Editing a minibinder against the Mrh4 helicase

This site asks a binder to handle mixed chemistry: an acidic chain terminus, loops bearing prolines and other nonpolar side chains, and polar helix ends. Any charged or polar group that gets covered needs a partner to replace the water it loses. The target is the helicase ATP-binding domain of the mitochondrial ATP-dependent RNA helicase Mrh4 from Emericella nidulans, and the binder is a 74-residue minibinder. Nothing here is measured: structures and binding effects are all computational predictions.

Target sequence: DDDEPQYEQYLLAAETGSGKTLAYLIPVIDAIKRQEIQEKEMEKKEEERKVREREENKKNQAFDLEPEIPPPSNAGRPRAIILVPTAELVAQVGAKLKAFAHTVKFRSGIISSNLTPRRIKSTLFNPAGIDILVSTPHLLASIAKTDPYVLSRVSHLVLDEADSLMDRSFLPISTEVISKAAPSLQKLIFCSATIPRSLDSQLRKLYPDIWRL

Starting binder: MRILKARRPNPEEGEPAVVVYVFEQDDGRYIYFKSPRDKNGRVLDVRYGTTKNLDRLIRLLRKRKYRIEVSVSR

The predicted pose of the binder on its target:
Amino acid sequence: DDDEPQYEQYLLAAETGSGKTLAYLIPVIDAIKRQEIQEKEMEKKEEERKVREREENKKNQAFDLEPEIPPPSNAGRPRAIILVPTAELVAQVGAKLKAFAHTVKFRSGIISSNLTPRRIKSTLFNPAGIDILVSTPHLLASIAKTDPYVLSRVSHLVLDEADSLMDRSFLPISTEVISKAAPSLQKLIFCSATIPRSLDSQLRKLYPDIWRL
Amino acid sequence: MRILKARRPNPEEGEPAVVVYVFEQDDGRYIYFKSPRDKNGRVLDVRYGTTKNLDRLIRLLRKRKYRIEVSVSR
Repeated sequence: DDDEPQYEQYLLAAETGSGKTLAYLIPVIDAIKRQEIQEKEMEKKEEERKVREREENKKNQAFDLEPEIPPPSNAGRPRAIILVPTAELVAQVGAKLKAFAHTVKFRSGIISSNLTPRRIKSTLFNPAGIDILVSTPHLLASIAKTDPYVLSRVSHLVLDEADSLMDRSFLPISTEVISKAAPSLQKLIFCSATIPRSLDSQLRKLYPDIWRL
Repeated sequence: MRILKARRPNPEEGEPAVVVYVFEQDDGRYIYFKSPRDKNGRVLDVRYGTTKNLDRLIRLLRKRKYRIEVSVSR
């Protein structure tokens, strides 16, 4: 199948408790800190390329229908997103992230439909940027519909409570979010305490090479 | 909705592999994302743009040696 995903897929099946959340949080945090270093190196390469182009005079600016646009600011473009099915779970995971942030410097935030639009905008488009966003999938998909760049920097996407997020009611929206994150996505992580037959069947169908941890 | 994905099968030496994703927007425009990947699969710097002319975008991708894969929505 030529439509093979360009990102790795993992299934983390673990019994209940905070150990499950930490099992995906620690690798995600490590990856985003390493990405900061990579981004500084890419910024340097891009500046060197621009200097060379100015010196060569861009006479061959062959017209293209799809000119490249510089990336927008880092506001509203999280590096990692954690999807959970309910606002209550958004708050619970968010609290764990804030507690963990006392140890490792990163910016996190939560959005859910029980928050005001102003609060959601303030969190997502914080001028200092956002590293890890916790959201429900319907809200995130709705935001991505009006701002398609919100998913353009996501390197790690976690679907926690994957037995819920991959059931028939959530599956269309979950796959829409995954599809829109695919251009930047490096790792897709499904996390669930239980693996019912329906989840197992969907994962075998969609991600036959998934790593089962 | 993603409508196609395109990949260069033979990147030049020292060049990243580039995958292009094209999504149709509700207003009939197309947004595309260029996703360069290093040899380890890490995404380097996603670039993007928009167009109303999908046919011309497809022709440009083919001219630049991309193999085009049609997305199947589920």

Each round edits the parent sequence, meaning the best design so far, and is compared with it.

In round 1, the binder with R37V and L44V is a far weaker predicted hit than the parent sequence. Binder R37, on strand 3, hydrogen bonds to the backbone of target Q6, A182 and L185, while binder L44, on strand 4, has no consistent partner. The variant cannot be placed reliably. Valine lacks arginine's reach and side-chain donors, a plausible cause, though L44V may contribute.

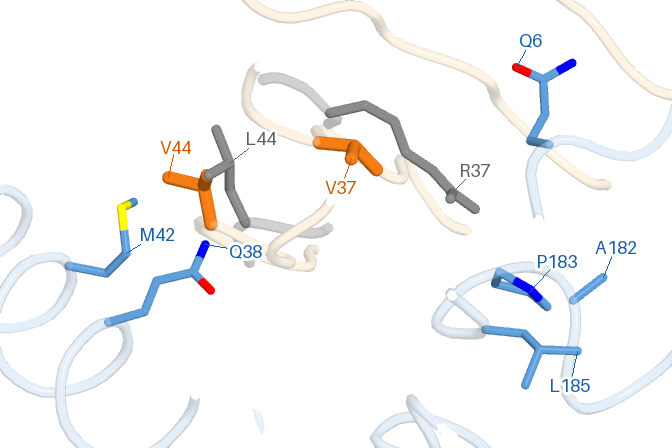
R37V and L44V laid onto the earlier pose near target Q6, A182 and L185, with old side chains gray, new ones orange and target residues blue. Each close-up shows one of several predicted models, with close polar atoms joined by dashes; the text counts only contacts that most of the models share.

Round 2 enters V46T and L60N; relative to the parent sequence, predicted binding deteriorates sharply. Binder V46, on strand 4, rests against target P183 and S184, while binder L60, in the helix, makes no lasting contact. No trustworthy complex emerges. Both edits add polarity, which might disturb interface packing, the binder's fold or both.

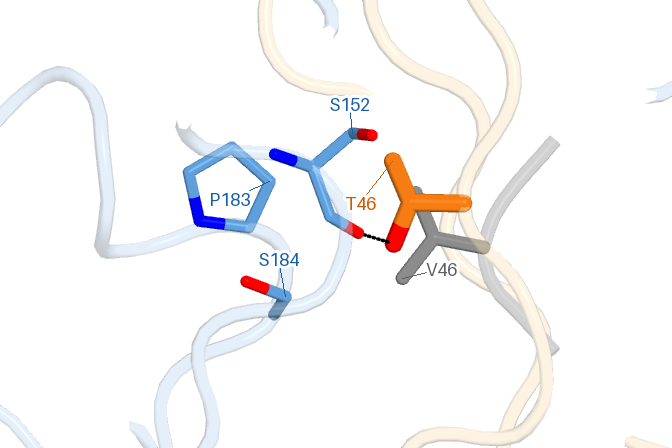
V46T with target S152, P183 and S184.

Here is the call for F23G and R56V in round 3: predicted binding is far down. Binder F23, on strand 2, lies against target S179 and K180, whereas R56 in the binder's helix has no regular partner. The variant's position is uncertain. Glycine removes the whole ring and generally destabilizes strands, so it is the likelier cause, though it is not tested alone.

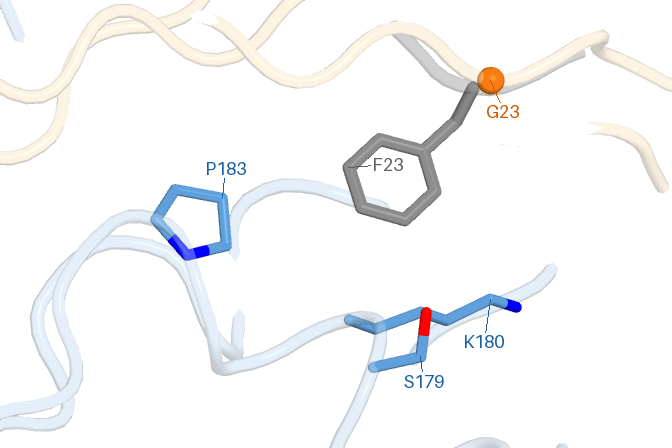
F23G laid onto the earlier pose beside target S179, K180 and P183.

In round 4, the F33M and Y48L variant's modelled engagement with the target fades steeply. Binder F33, on strand 3, meets target P183, and binder Y48, on strand 4, meets target I69, P72 and Y149. With both rings replaced, no dependable arrangement appears. Aromatic faces generally suit proline rings, but the loss cannot be assigned to either edit.

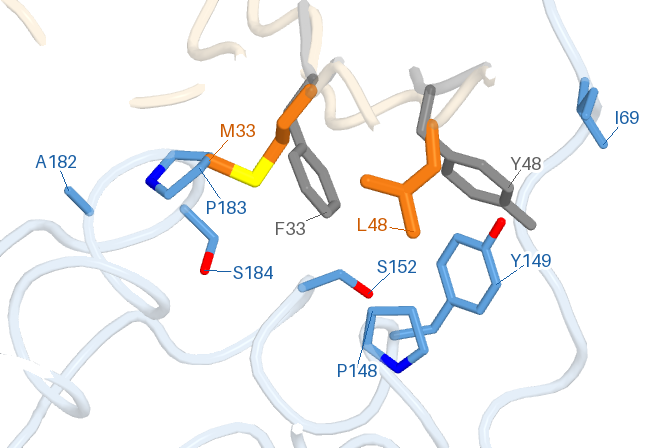
Y48L and F33M laid onto the earlier pose near target I69, Y149 and P183.

In round 5, the binder with Y48R and G49P is a much weaker predicted hit. These strand 4 edits replace the same tyrosine and a glycine that grazes target P67, and the new contacts cannot be read with confidence. Proline lacks a backbone NH and may distort the strand, which obscures any separate effect of the arginine.

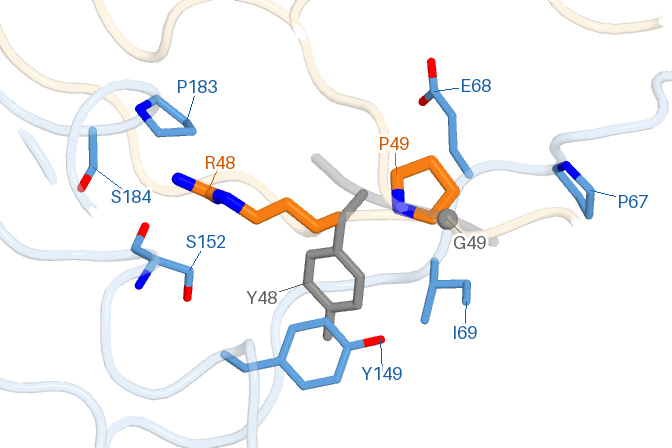
Y48R and G49P laid onto the earlier pose near target P67, I69 and Y149.

Round 6 enters R7H and Y48F; computed binding deteriorates. On strand 1, binder R7 brushes target Q6, while H7 holds on to nothing. The binder adopts a different pose, with F48 against target L22, F100 and T103 instead of I69, P72 and Y149. The contacts do not explain why losing a hydroxyl and a marginal arginine would move it.

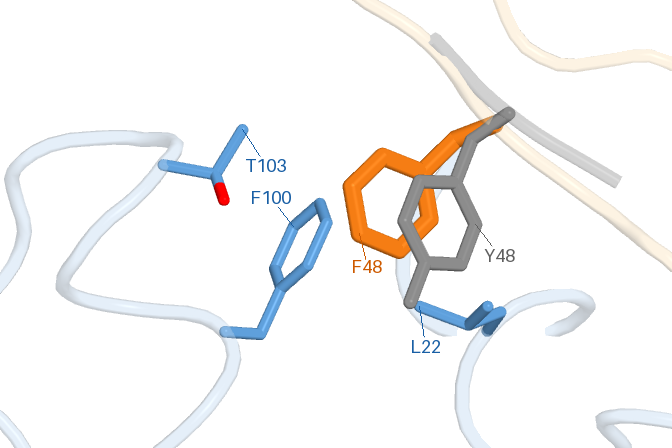
Y48F with target L22, F100 and T103, the old binder laid onto the new pose.

The call for R37H and L44S in round 7 is that predicted binding is heavily down. No reliable placement is found. Histidine is probably too short to bridge the backbone of target Q6, A182 and L185 as binder R37 does. That agrees with round 1, although both rounds also change binder L44.

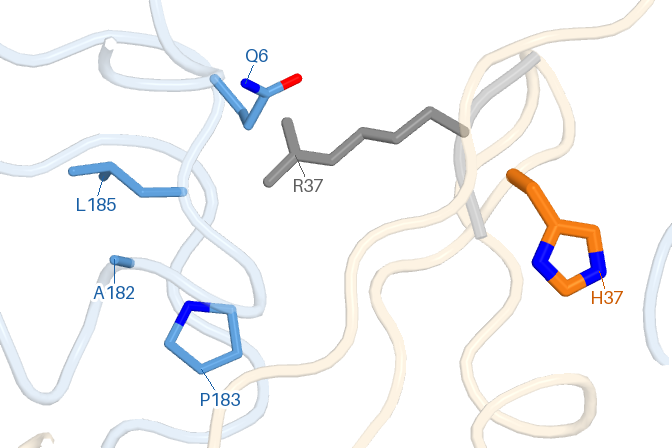
R37H laid onto the earlier pose among target Q6, A182, P183 and L185.

In round 8, the Y21F and Y48V variant's engagement is expected to fade greatly. Binder Y21, on strand 2 against target A182 and P183, loses its hydroxyl, and binder Y48 loses the ring that reaches target I69, P72 and Y149. The resulting complex is too uncertain to show which loss matters. The starting design is still the parent sequence.

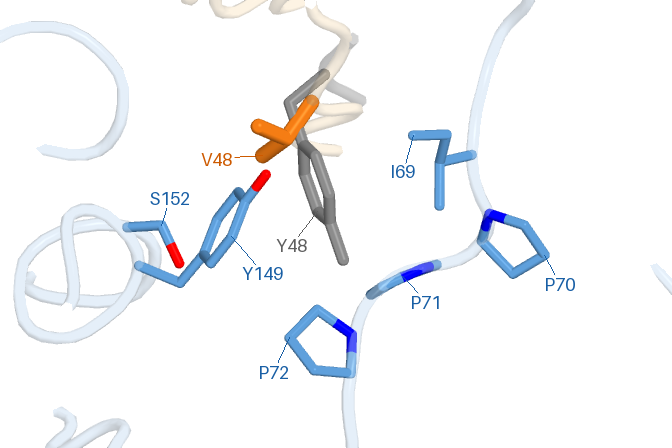
Y48V laid onto the earlier pose near target I69, P72 and Y149.

In round 9, the binder with I31V and E69R is a stronger predicted hit. On strand 5, binder E69 places a negative charge beside target D2 and D3, whereas R69 forms salt bridges with target D1 and D3. On strand 3, binder V31 keeps isoleucine's contact with target P148 but loses Y149, which binder F33 picks up. Turning repulsion into attraction is the natural explanation, though the edits are not separated. Both carry forward.

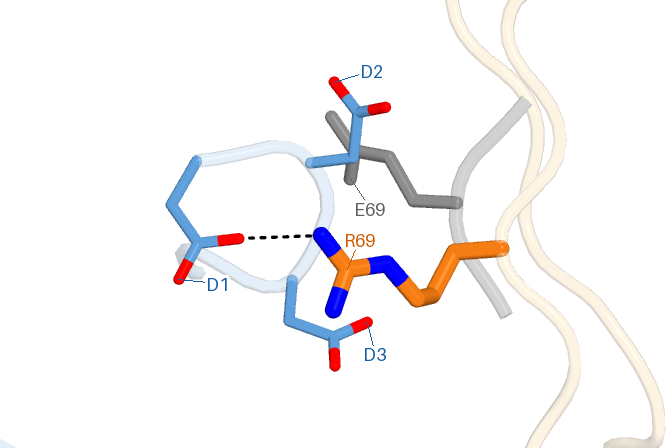
E69R beside target D1, D2 and D3.

Round 10 enters R56S and L57V; relative to the new parent sequence, predicted binding deteriorates. In the binder's helix, R56 leans on target L65, and L57 on target F63 and L65. Of these, the shorter replacements retain only the contact between V57 and F63. Binder Y48 also loses its backbone hydrogen bond to target I69. Poorer coverage of this nonpolar loop may be the cost.

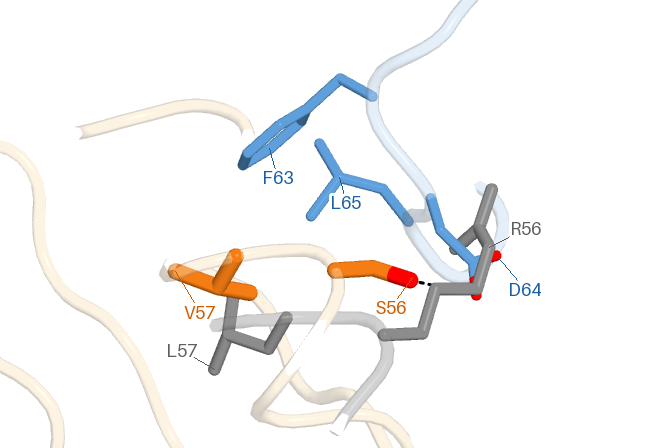
L57V and R56S with target F63, D64 and L65.

The call for T50R and R67Y in round 11 is that computed binding is about flat. On strand 4, binder T50 skims target E66 and Y149, and R50 skims only Y149. On strand 5, binder Y67 gives up arginine's salt bridge to target D2, and binder R69 loses its bridge to target D3. The edits may be individually mild or may offset each other. Neither is kept.

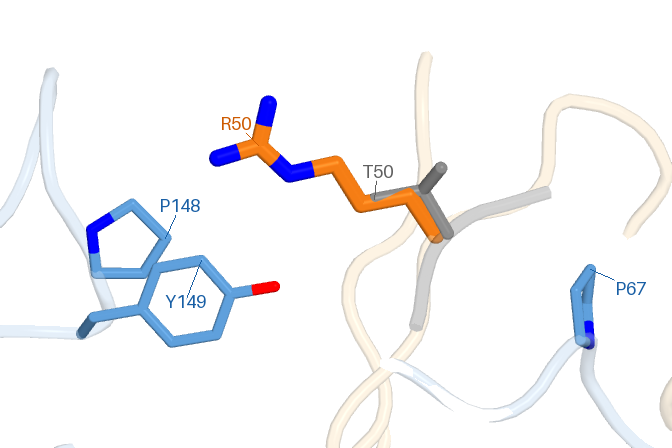
T50R near target P67, P148 and Y149.

In round 12, the E12Y and R47N variant's predicted engagement fades. Binder R47, on strand 4, pairs with target E53 despite sitting near the positive target R49, while N47 merely grazes target E68. Binder loop position 12 goes from no regular contact to brushing target E56 and N60. The lost salt bridge may matter, but the pose also shifts, trading packing for other charge pairs.

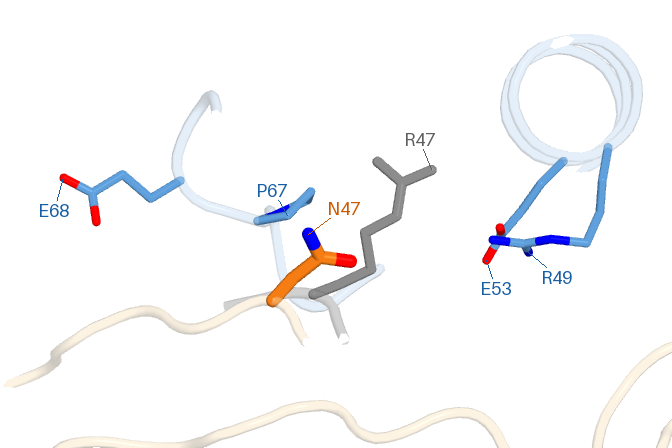
R47N with target R49, E53, P67 and E68.

In round 13, the binder with P36K and T50R is a stronger predicted hit. Binder R50 now hydrogen bonds to target Y149 and, through its backbone, to target E66, both of which threonine only skims. Position 36, on strand 3, has no consistent target partner before or after, while binder R7 gains a hold on target D2. Since T50R brings no net gain alongside R67Y, removing the proline or retaining R67 may help the sheet settle. Both edits carry forward.

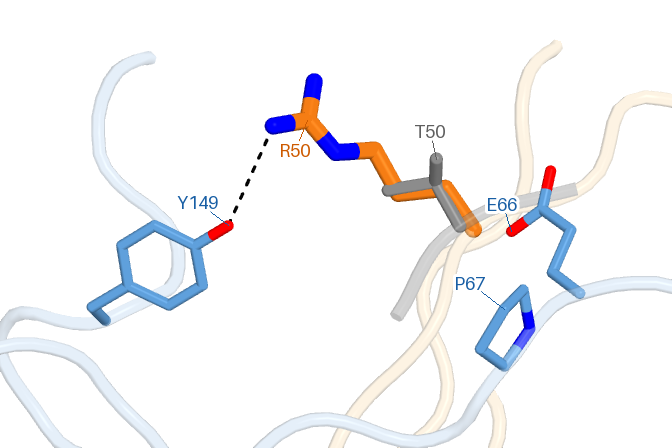
T50R with target E66, P67 and Y149.

Round 14 enters Y48V and R67K; predicted binding persists roughly unchanged. Binder Y48 lies along target I69 through P72 and against Y149, whereas V48 meets target P148 and Y149. Binder K67 drops the salt bridge to target D2, but binder D26 and K36 gain bridges to target K145 and E53, respectively, perhaps in compensation. The tyrosine is therefore replaceable in this background, which cautions against blaming it alone for earlier losses. The parent sequence stays.

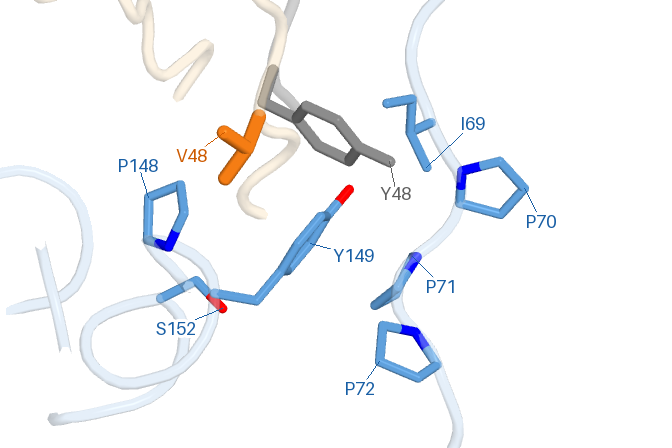
Y48V near target I69 through P72, P148 and Y149.

Here is the call for F23Y and V43F in round 15: predicted binding is down. Binder Y23 keeps its packing with target S179 and K180 and adds a hydrogen bond to the S179 backbone. In a binder loop, F43 touches target S184 and Q186 just as valine does. However, binder V31 loses target P148 and binder V46 loses target S184, suggesting that added bulk unseats other parts of the sheet.

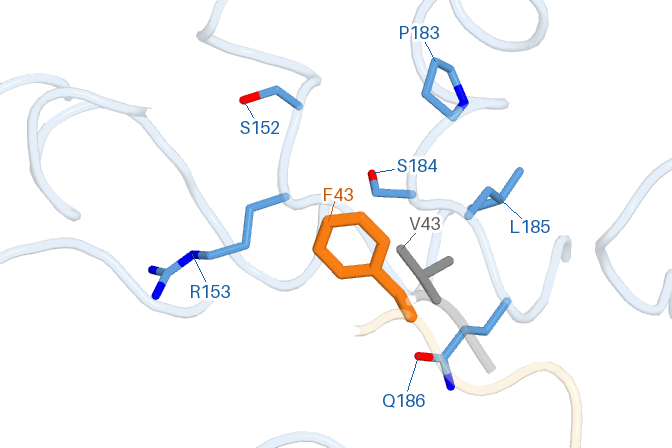
V43F near target P183, S184 and Q186.

In round 16, the F23Y and R47N variant's modelled engagement fades. Binder Y23 again bonds to the target S179 backbone and also reaches target P183. Binder N47 loses arginine's salt bridge to target E53, and binder K34 loses its bridge to target E68. Each edit has now appeared in two weaker predictions, never alone, and the added hydrogen bond does not rescue this pair.

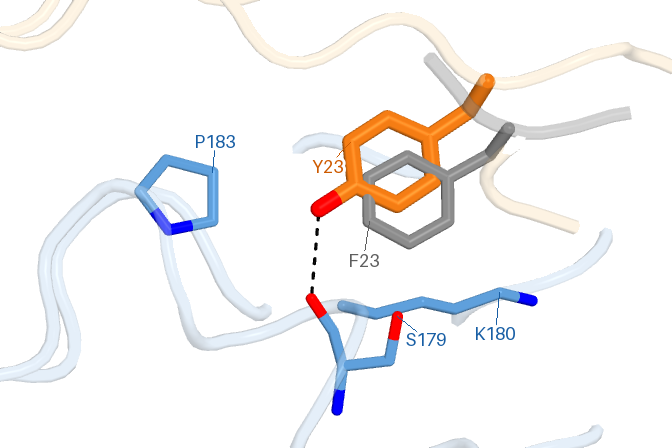
F23Y with target S179, K180 and P183.

In round 17, the binder with K36N and L44K is a stronger predicted hit, and both edits are kept. Neither position, on strands 3 and 4, contacts the target consistently before or after, so direct contacts do not explain the gain. Elsewhere, the backbone of binder A17 gains a hydrogen bond to target Q6, binder R37 switches from the backbone of Q6 to its side chain, and binder V31 reaches target Y149. A small resettling of the sheet is one possible reason.

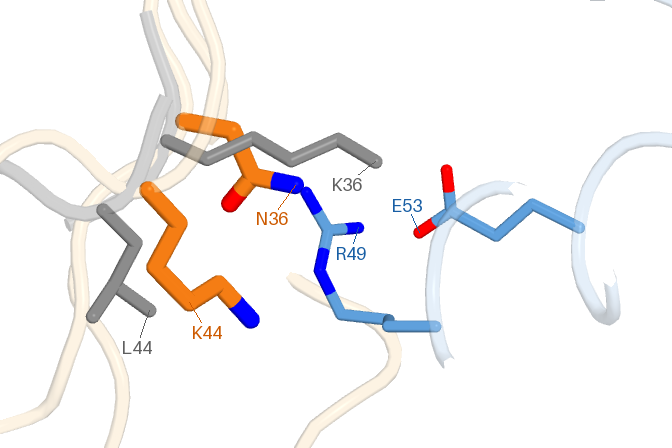
L44K and K36N with target R49 and E53.

That variant is the best design overall, with far better predicted binding than the start and a confidently modelled interface. It carries I31V, P36N (by way of lysine), L44K, T50R and E69R.

Final binder: MRILKARRPNPEEGEPAVVVYVFEQDDGRYVYFKSNRDKNGRVKDVRYGRTKNLDRLIRLLRKRKYRIRVSVSR

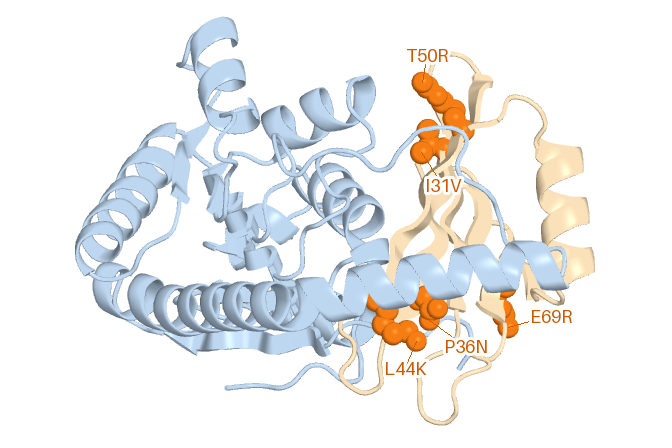
The whole final complex, with the target pale blue, the binder pale orange and side chains that differ from the start as orange spheres.

The predictions favor a sheet that covers target S179 through P183 with aromatic rings, here binder Y21, F23 and F33, and offers hydrogen bond donors to the backbone at that helix end. Binder S35 and the long arginine at 37 do the latter, with R37 also reaching target Q6. Near the target's acidic terminus they favor positive side chains: binder R69 and R67 pair with target D3 and D2, while binder R7 bonds to the nearby backbone. Position 67 appears the more negotiable of the salt bridge sites.

The target's loops appear to want nonpolar cover. Binder V31 and Y48 meet target Y149 and nearby prolines, although valine can serve at 48 in a suitable background. Binder Y32, L57 and L60 gather around target L65, binder R64 holds target F63 and D64, and binder R50 ends up against target I69.

The predictions argue against an acid at binder position 69, shorter side chains at 37, 47, 56 and 57, glycine or tyrosine at 23, extra bulk at 43, polar residues at 46 and 60, and proline in strand 4. Every edit here comes paired with another, so each of these single-position preferences remains an inference.